The target is an Antitoxin SocA-like Panacea domain-containing protein from Enterococcus.

Target sequence: MLKAMDIADFILKNRIEKHDPITNLALQKYLYFANAKFLYETGEPLFEEPIEKWKFGPVVSEVYHEYKDYRANKITELSKHESINITDTGIKIIENEFNEESIPNDIQEKLISVINNLSKYTSFKLVEETHKHSEWKNDEDRIMSGEKHLTYDIDSMKKYFERHEEARIW

Starting nanobody, numbered sequentially along the chain: EVQLLESGGGEVQPGGSLRLSCAASGFTPGAVLEHWYRQAPGKQREWVSTIMYLDNISYAESVKGRFTISRDNAKNTLYLQMSSLRAEDTAVYYCAREPIFMPGEPVWGQGTLVTVKP

Predicted structure:
Amino acid sequence: MLKAMDIADFILKNRIEKHDPITNLALQKYLYFANAKFLYETGEPLFEEPIEKWKFGPVVSEVYHEYKDYRANKITELSKHESINITDTGIKIIENEFNEESIPNDIQEKLISVINNLSKYTSFKLVEETHKHSEWKNDEDRIMSGEKHLTYDIDSMKKYFERHEEARIW
Amino acid sequence: EVQLLESGGGEVQPGGSLRLSCAASGFTPGAVLEHWYRQAPGKQREWVSTIMYLDNISYAESVKGRFTISRDNAKNTLYLQMSSLRAEDTAVYYCAREPIFMPGEPVWGQGTLVTVKP
């Protein structure tokens, strides 16, 4: 089982190294579609963290908040992912840098394919596509009314992408 | 900071039409969602319609086919054309502007009253 933050950092590192960095908004859509592709192709999601239904489409909230200080700007550096460790001698701040080896090579290759295909779209076009998906569309009134913590159901996602070839834009 | 002012409310008979306007003054950086909400007496505020930066438009189910959202960027003004009005459309209508990078923190207008006579 992989962590959504590790997948996000892999995506960001790839875009930074290609000199084509992406925004937090685009990152969330990349996470969603990568997870959807793996779910469709293997029957299992890439990560188990919930995908929430926000007004701007699907979001993994932990990842969003890690990079929110960029606001609308492109993300140009990976977060150091600071954590606090309490020891016998006091409080210690630990930096947990992204390690590519946390992601198996075969998964890395599939992620690169998804990233390349999604990079053809603007972040707003990706949002527009996600708004067509039944999980988001069926909850639109609740989402737009500000109801929080609505999440995508994995089984419903799997069935949706099985039935809708036009949604498989990866 | 941006300020929003709604206008165009009033009394109308069932089946009638009204056009609401929301004039914005000031600056909102970046891409925004532009919304209409309404609040009927004794009820919670409910979402009516949204237009995004690229003109992606959504409507609440209760107003689909009867209401049309639009904007005029040159005048910095959002519109809501309401037709086939019903008694249940009676409410104070609010416009709101919500920045894409700070979701959940909209700026609200003062509201304009629409009354559809029974």

All structures and binding effects here are computed, and none has been checked by experiment.

The first design makes the swaps F101K+M102Y in the binder's CDR3. F101 rests against target R71 and A72 and hydrogen-bonds through its backbone to target Y64, while M102 only grazes R71. Computed binding goes down, so the starting nanobody remains the parent, the best design so far. K101 retains only A72, Y102 still just grazes R71, and binder P103 loses target W54. A positive charge near R71 may be unfavorable, though either swap could be responsible.

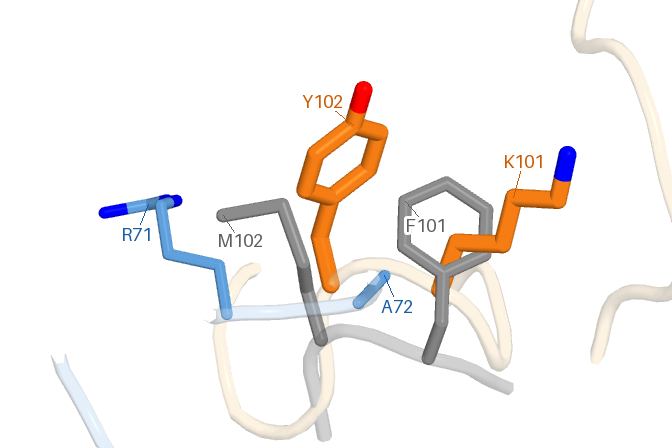
F101K+M102Y beside target R71 and A72, with old side chains gray, new ones orange and target residues blue. These views use one predicted model apiece and draw its polar contacts as dashes; the description keeps to bonds found in a majority of the models.

Next comes S58T+P103T. In CDR2, S58 hydrogen-bonds to target E140, and in CDR3, P103 lies against target W54, F56 and Y64. Predicted affinity is about unchanged, and the parent stays. T58 keeps the bond and adds packing on E140. T103 moves to target R71 and A72, while binder F101 leaves them for F56, an exchange of partners that may even out.

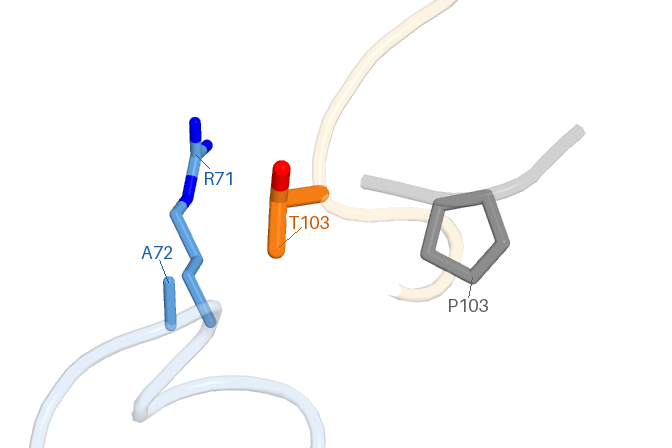
P103T with target R71 and A72.

F101R replaces only the ring that touches target R71 and A72. Computed binding falls sharply. The binder cannot be placed reliably, so there are no new contacts to read, but repulsion from R71 would fit both this result and the lysine design.

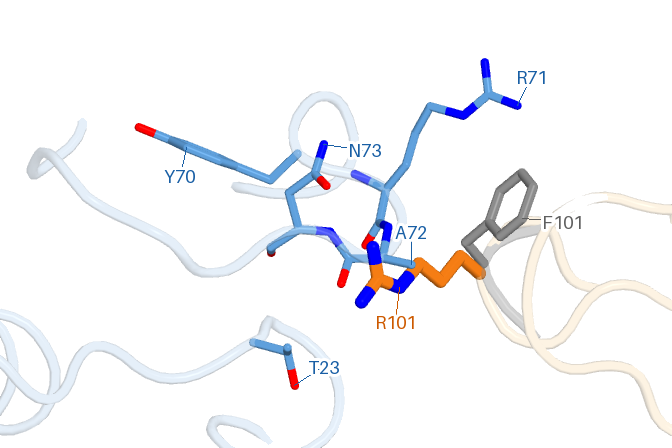
F101R near target T23, Y70, R71, A72 and N73.

E98L changes the CDR3 glutamate that lies against target K55 and forms a salt bridge with it. Predicted affinity is far lower, and no dependable binding arrangement emerges. Leucine has a similar size but no charge, which suggests that the charge pairing is an anchor.

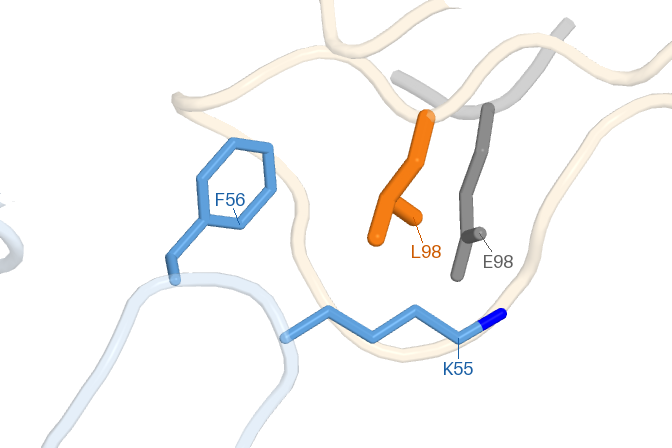
E98L with target K55 and F56.

In CDR1, L33M alters a leucine nestled against target K55 and F56. Computed binding holds roughly steady, and the swap is not kept. Methionine touches the same pair, so another nonpolar side chain apparently serves about as well.

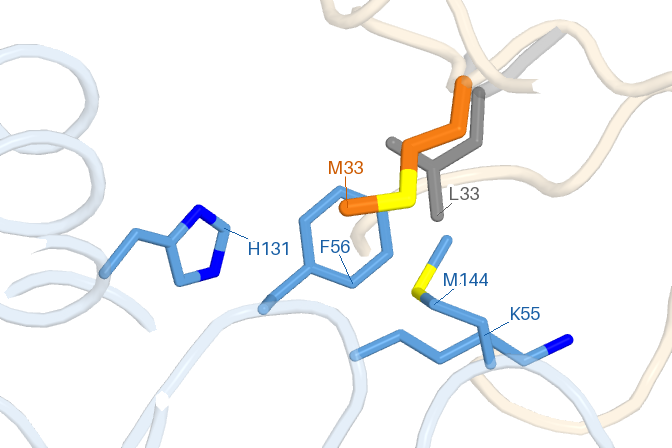
L33M among target K55, F56, H131 and M144.

H35Y enlarges a CDR1 residue that only brushes target K55. The design has lower predicted affinity. Y35 gains a hydrogen bond to K55, but binder E98 loses its packing there and binder L54 leaves target F124. The new bond may be worth less than the contacts it disturbs.

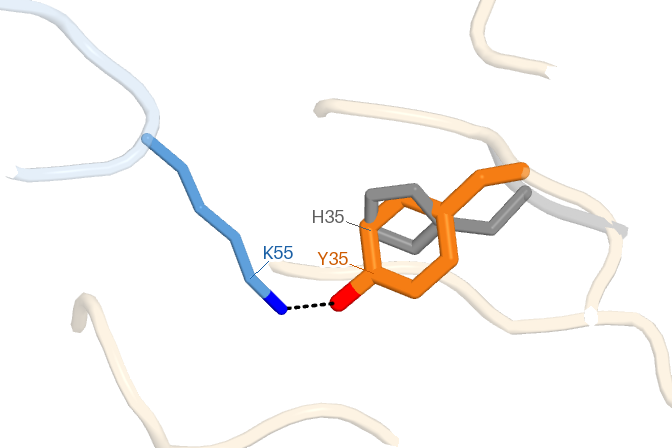
H35Y beside target K55.

L33N returns to the leucine on target K55 and F56. Computed binding goes down steeply, and the modeled complex is too uncertain to interpret. Since methionine is tolerated and asparagine is close to leucine in size, polarity is the likely problem.

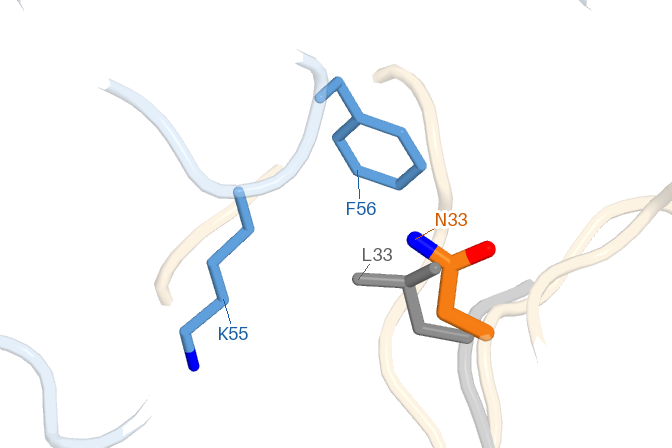
L33N with target K55 and F56.

Y59T+F101R combines a swap at a CDR2 tyrosine that skims target D141 with arginine in place of the ring on target R71 and A72. Predicted affinity is much lower, with no trustworthy placement of the binder. F101R does this alone, so the design says little about Y59T.

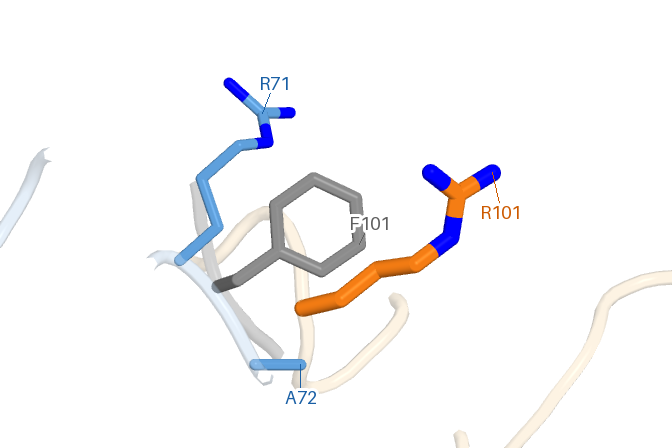
F101R, from the paired swaps, with target R71 and A72.

F101G removes the side chain that meets target R71 and A72 altogether. Computed binding goes up, and this design becomes the parent. G101 only brushes those residues and target Y64. Elsewhere, binder T50 gains target M144, binder M52 takes over from L54 on target F124, and binder D55 approaches the like-charged target E128. Glycine's flexibility may let CDR3 relax and CDR2 settle differently, so a swap's benefit need not lie at its own position.

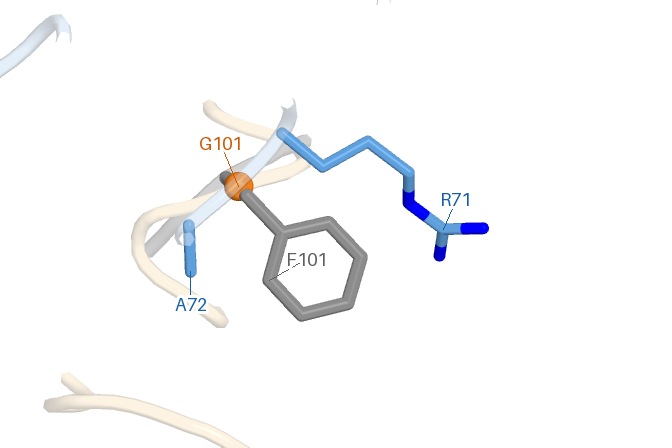
F101G next to target R71 and A72.

On this parent, P103M replaces a proline that now contacts target F56 and Y64. Predicted affinity comes out lower. M103 keeps both and adds target W54, and binder N56 gains a hydrogen bond to target E128. However, binder M52 trades target F56 and F124 for H131, and binder L33 loses target K55. Those losses plausibly outweigh the gains.

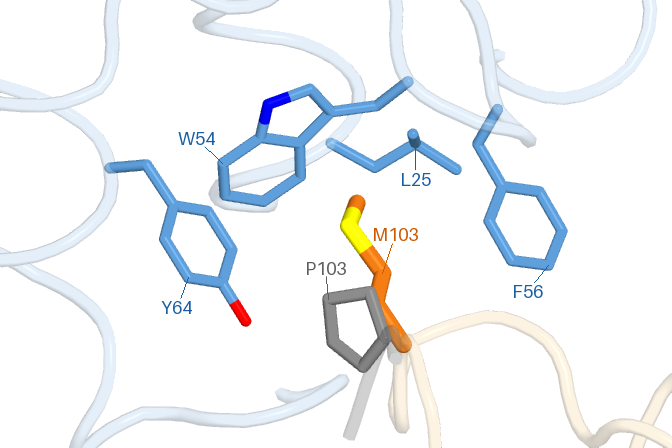
P103M among target L25, W54, F56 and Y64.

E98Q+I100W changes both the salt-bridge partner of target K55 and a CDR3 isoleucine touching target L25, F56 and A72. Computed binding drops. W100 reaches target L25, F56, F124 and V127, but Q98 scarcely meets K55 or F56. Binder M52 also loses F56, and binder N56 its hydrogen bond to target H131. The missing charge is a likely cause, given E98L, although the tryptophan's effect is not isolated.

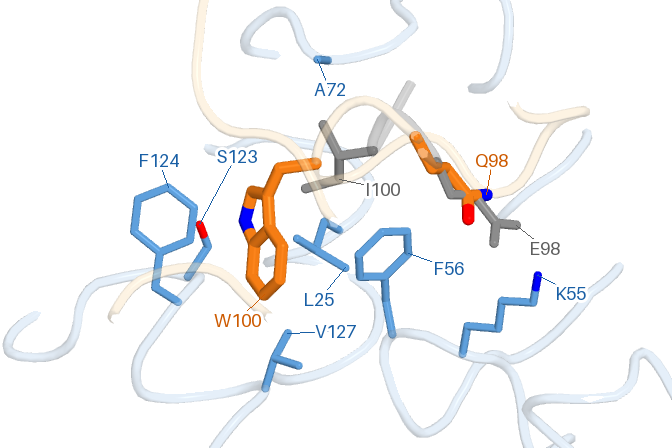
E98Q+I100W with target L25, K55, F56, F124 and V127.

G104D adds an acidic side chain at a CDR3 position with no consistent target contact. Predicted affinity is lower than the parent's. D104 forms a salt bridge with target K148, and the backbone of binder G101 bonds to target Y64. Yet binder L33, T50 and M52 lose target K55, M144 and F124, respectively. The bridge, or the loss of a flexible glycine, may pull the binder away from better packing.

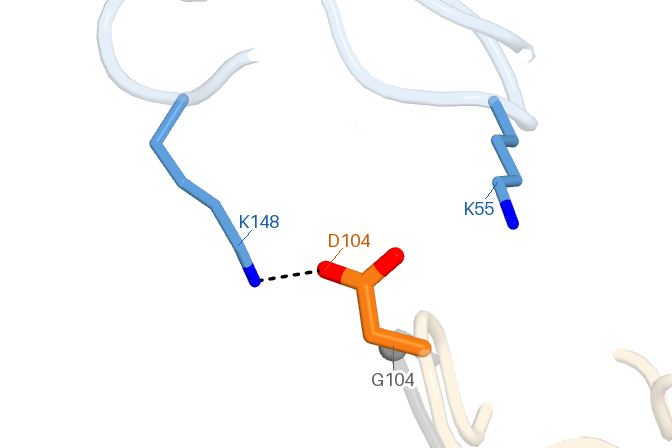
G104D with target K55 and K148.

M52L puts a branched side chain where a CDR2 methionine spans target F56, F124 and V127. Computed binding declines. L52 touches only V127, probably because it lacks the reach to meet the aromatic rings.

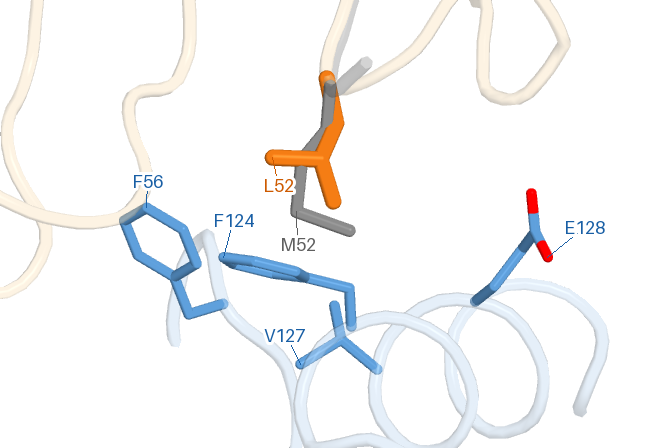
M52L near target F56, F124, V127 and E128.

E98L now appears on the G101 parent, where the glutamate still pairs with target K55. Once more predicted affinity is far lower, and the binder's position is unresolved. Seeing this in two backgrounds strengthens the case for the salt bridge.

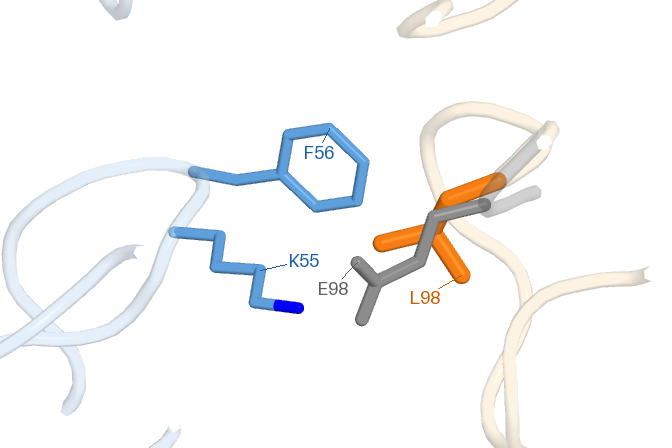
E98L in the G101 background, beside target K55 and F56.

S58T+M102V alters the serine bonded to target E140 and a methionine that now leans on target R71. Computed binding goes down. Both positions keep their partners, T58 adds packing, and the backbone of binder E61 bonds to target D141. Meanwhile binder L33 leaves target K55, and binder M52 leaves target F56 and F124. Because S58T appeared in a neutral design, the valine is the likelier cause, but neither swap is tested alone.

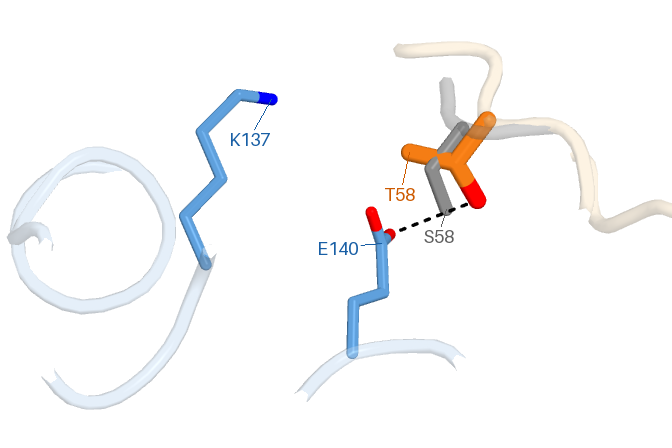
S58T with target K137 and E140.

P103L exchanges the proline on target F56 and Y64 for leucine. The result is lower predicted affinity. L103 keeps only F56, binder T50 loses target M144, and binder M52 again shifts from target F56 and F124 to H131. Together with P103M, this suggests that proline holds a useful loop shape in this parent.

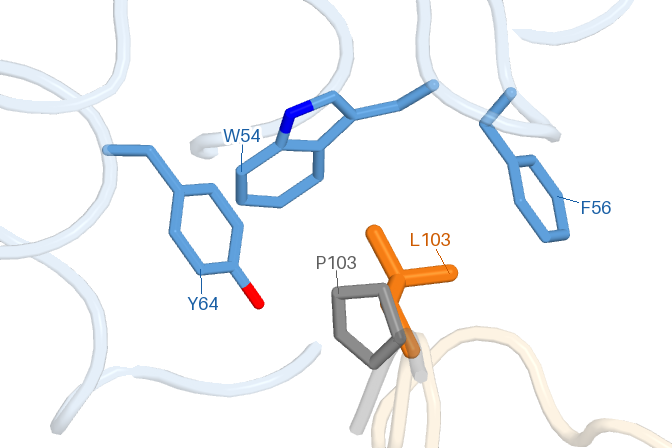
P103L with target W54, F56 and Y64.

N56S shortens a CDR2 residue that touches target E128 and hydrogen-bonds to target H131. Computed binding falls. S56 stays on E128 but loses the bond, presumably for lack of length. Binder M52 gains H131 and binder L54 gains target F124 and E128, but binder L33, T50 and M52 lose target K55, M144 and F56, respectively.

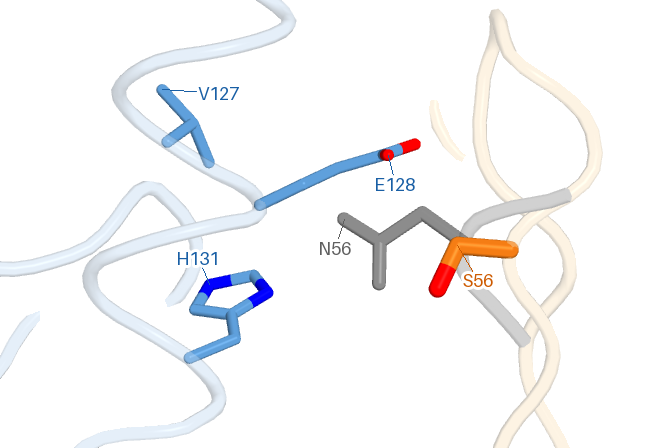
N56S beside target V127, E128 and H131.

M52F+Y53L changes two CDR2 neighbors, the methionine on target F56, F124 and V127 and a tyrosine on F124. Predicted affinity is far higher, and both swaps are kept. F52 lies against target H131, W136 and M144, while L53 covers F56 and F124. Binder L54 gains target F124 and K125, and the backbone of framework W47 bonds to target S145. Binder D55 no longer crowds target E128, although binder L33 loses target K55 and binder N56 its bond to H131. The pair seems to divide the work, with leucine covering much of methionine's old patch and phenylalanine filling another, but neither can be credited alone.

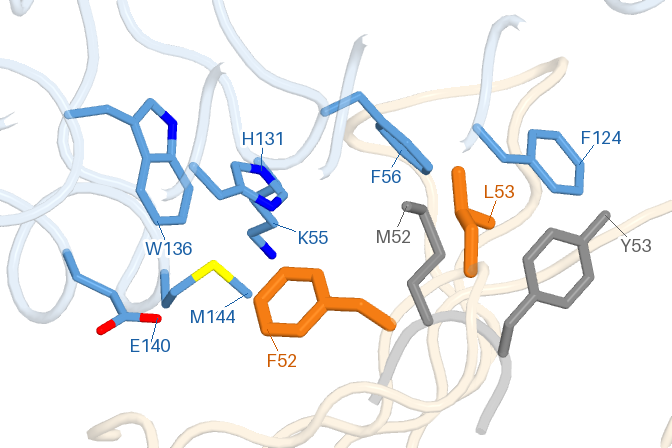
M52F+Y53L among target F56, F124, H131, W136 and M144.

The best design overall is M52F+Y53L+F101G, with a confidently modeled interface and far higher predicted affinity than the start.

Its sequence is: EVQLLESGGGEVQPGGSLRLSCAASGFTPGAVLEHWYRQAPGKQREWVSTIFLLDNISYAESVKGRFTISRDNAKNTLYLQMSSLRAEDTAVYYCAREPIGMPGEPVWGQGTLVTVKP

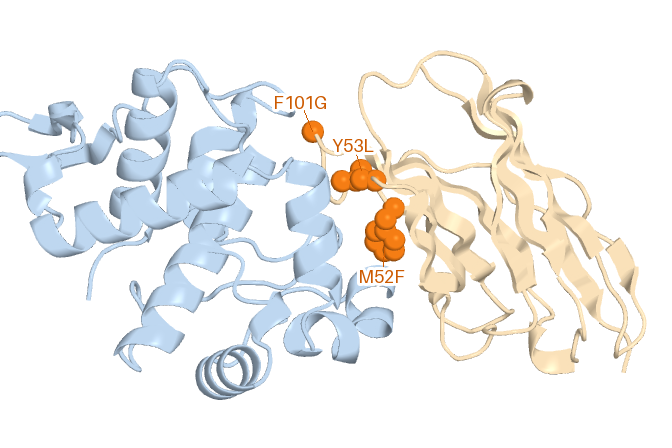
The whole final complex, with the target pale blue, the binder pale orange and the side chains changed by M52F+Y53L+F101G as orange spheres.

For this target, the predictions favor broad nonpolar coverage of its F56 and F124, supplied by binder A31, L33, L53, L54 and I100. Alongside L53, they favor an aromatic residue at binder position 52, facing target H131, W136 and M144. Target K55 calls for a negative charge at binder position 98, supported by a hydrogen bond from framework Y37. Binder W47, T50 and S58 hold the target's stretch from E140 to S145 through packing and hydrogen bonds. In CDR3, the models prefer glycine at 101 and, with it, proline at 103.

The predictions argue against removing the charge at binder position 98, making 33 polar or placing a positive charge at 101. They also disfavor a new hydrogen bond or salt bridge that comes at the expense of packing across the rest of the interface.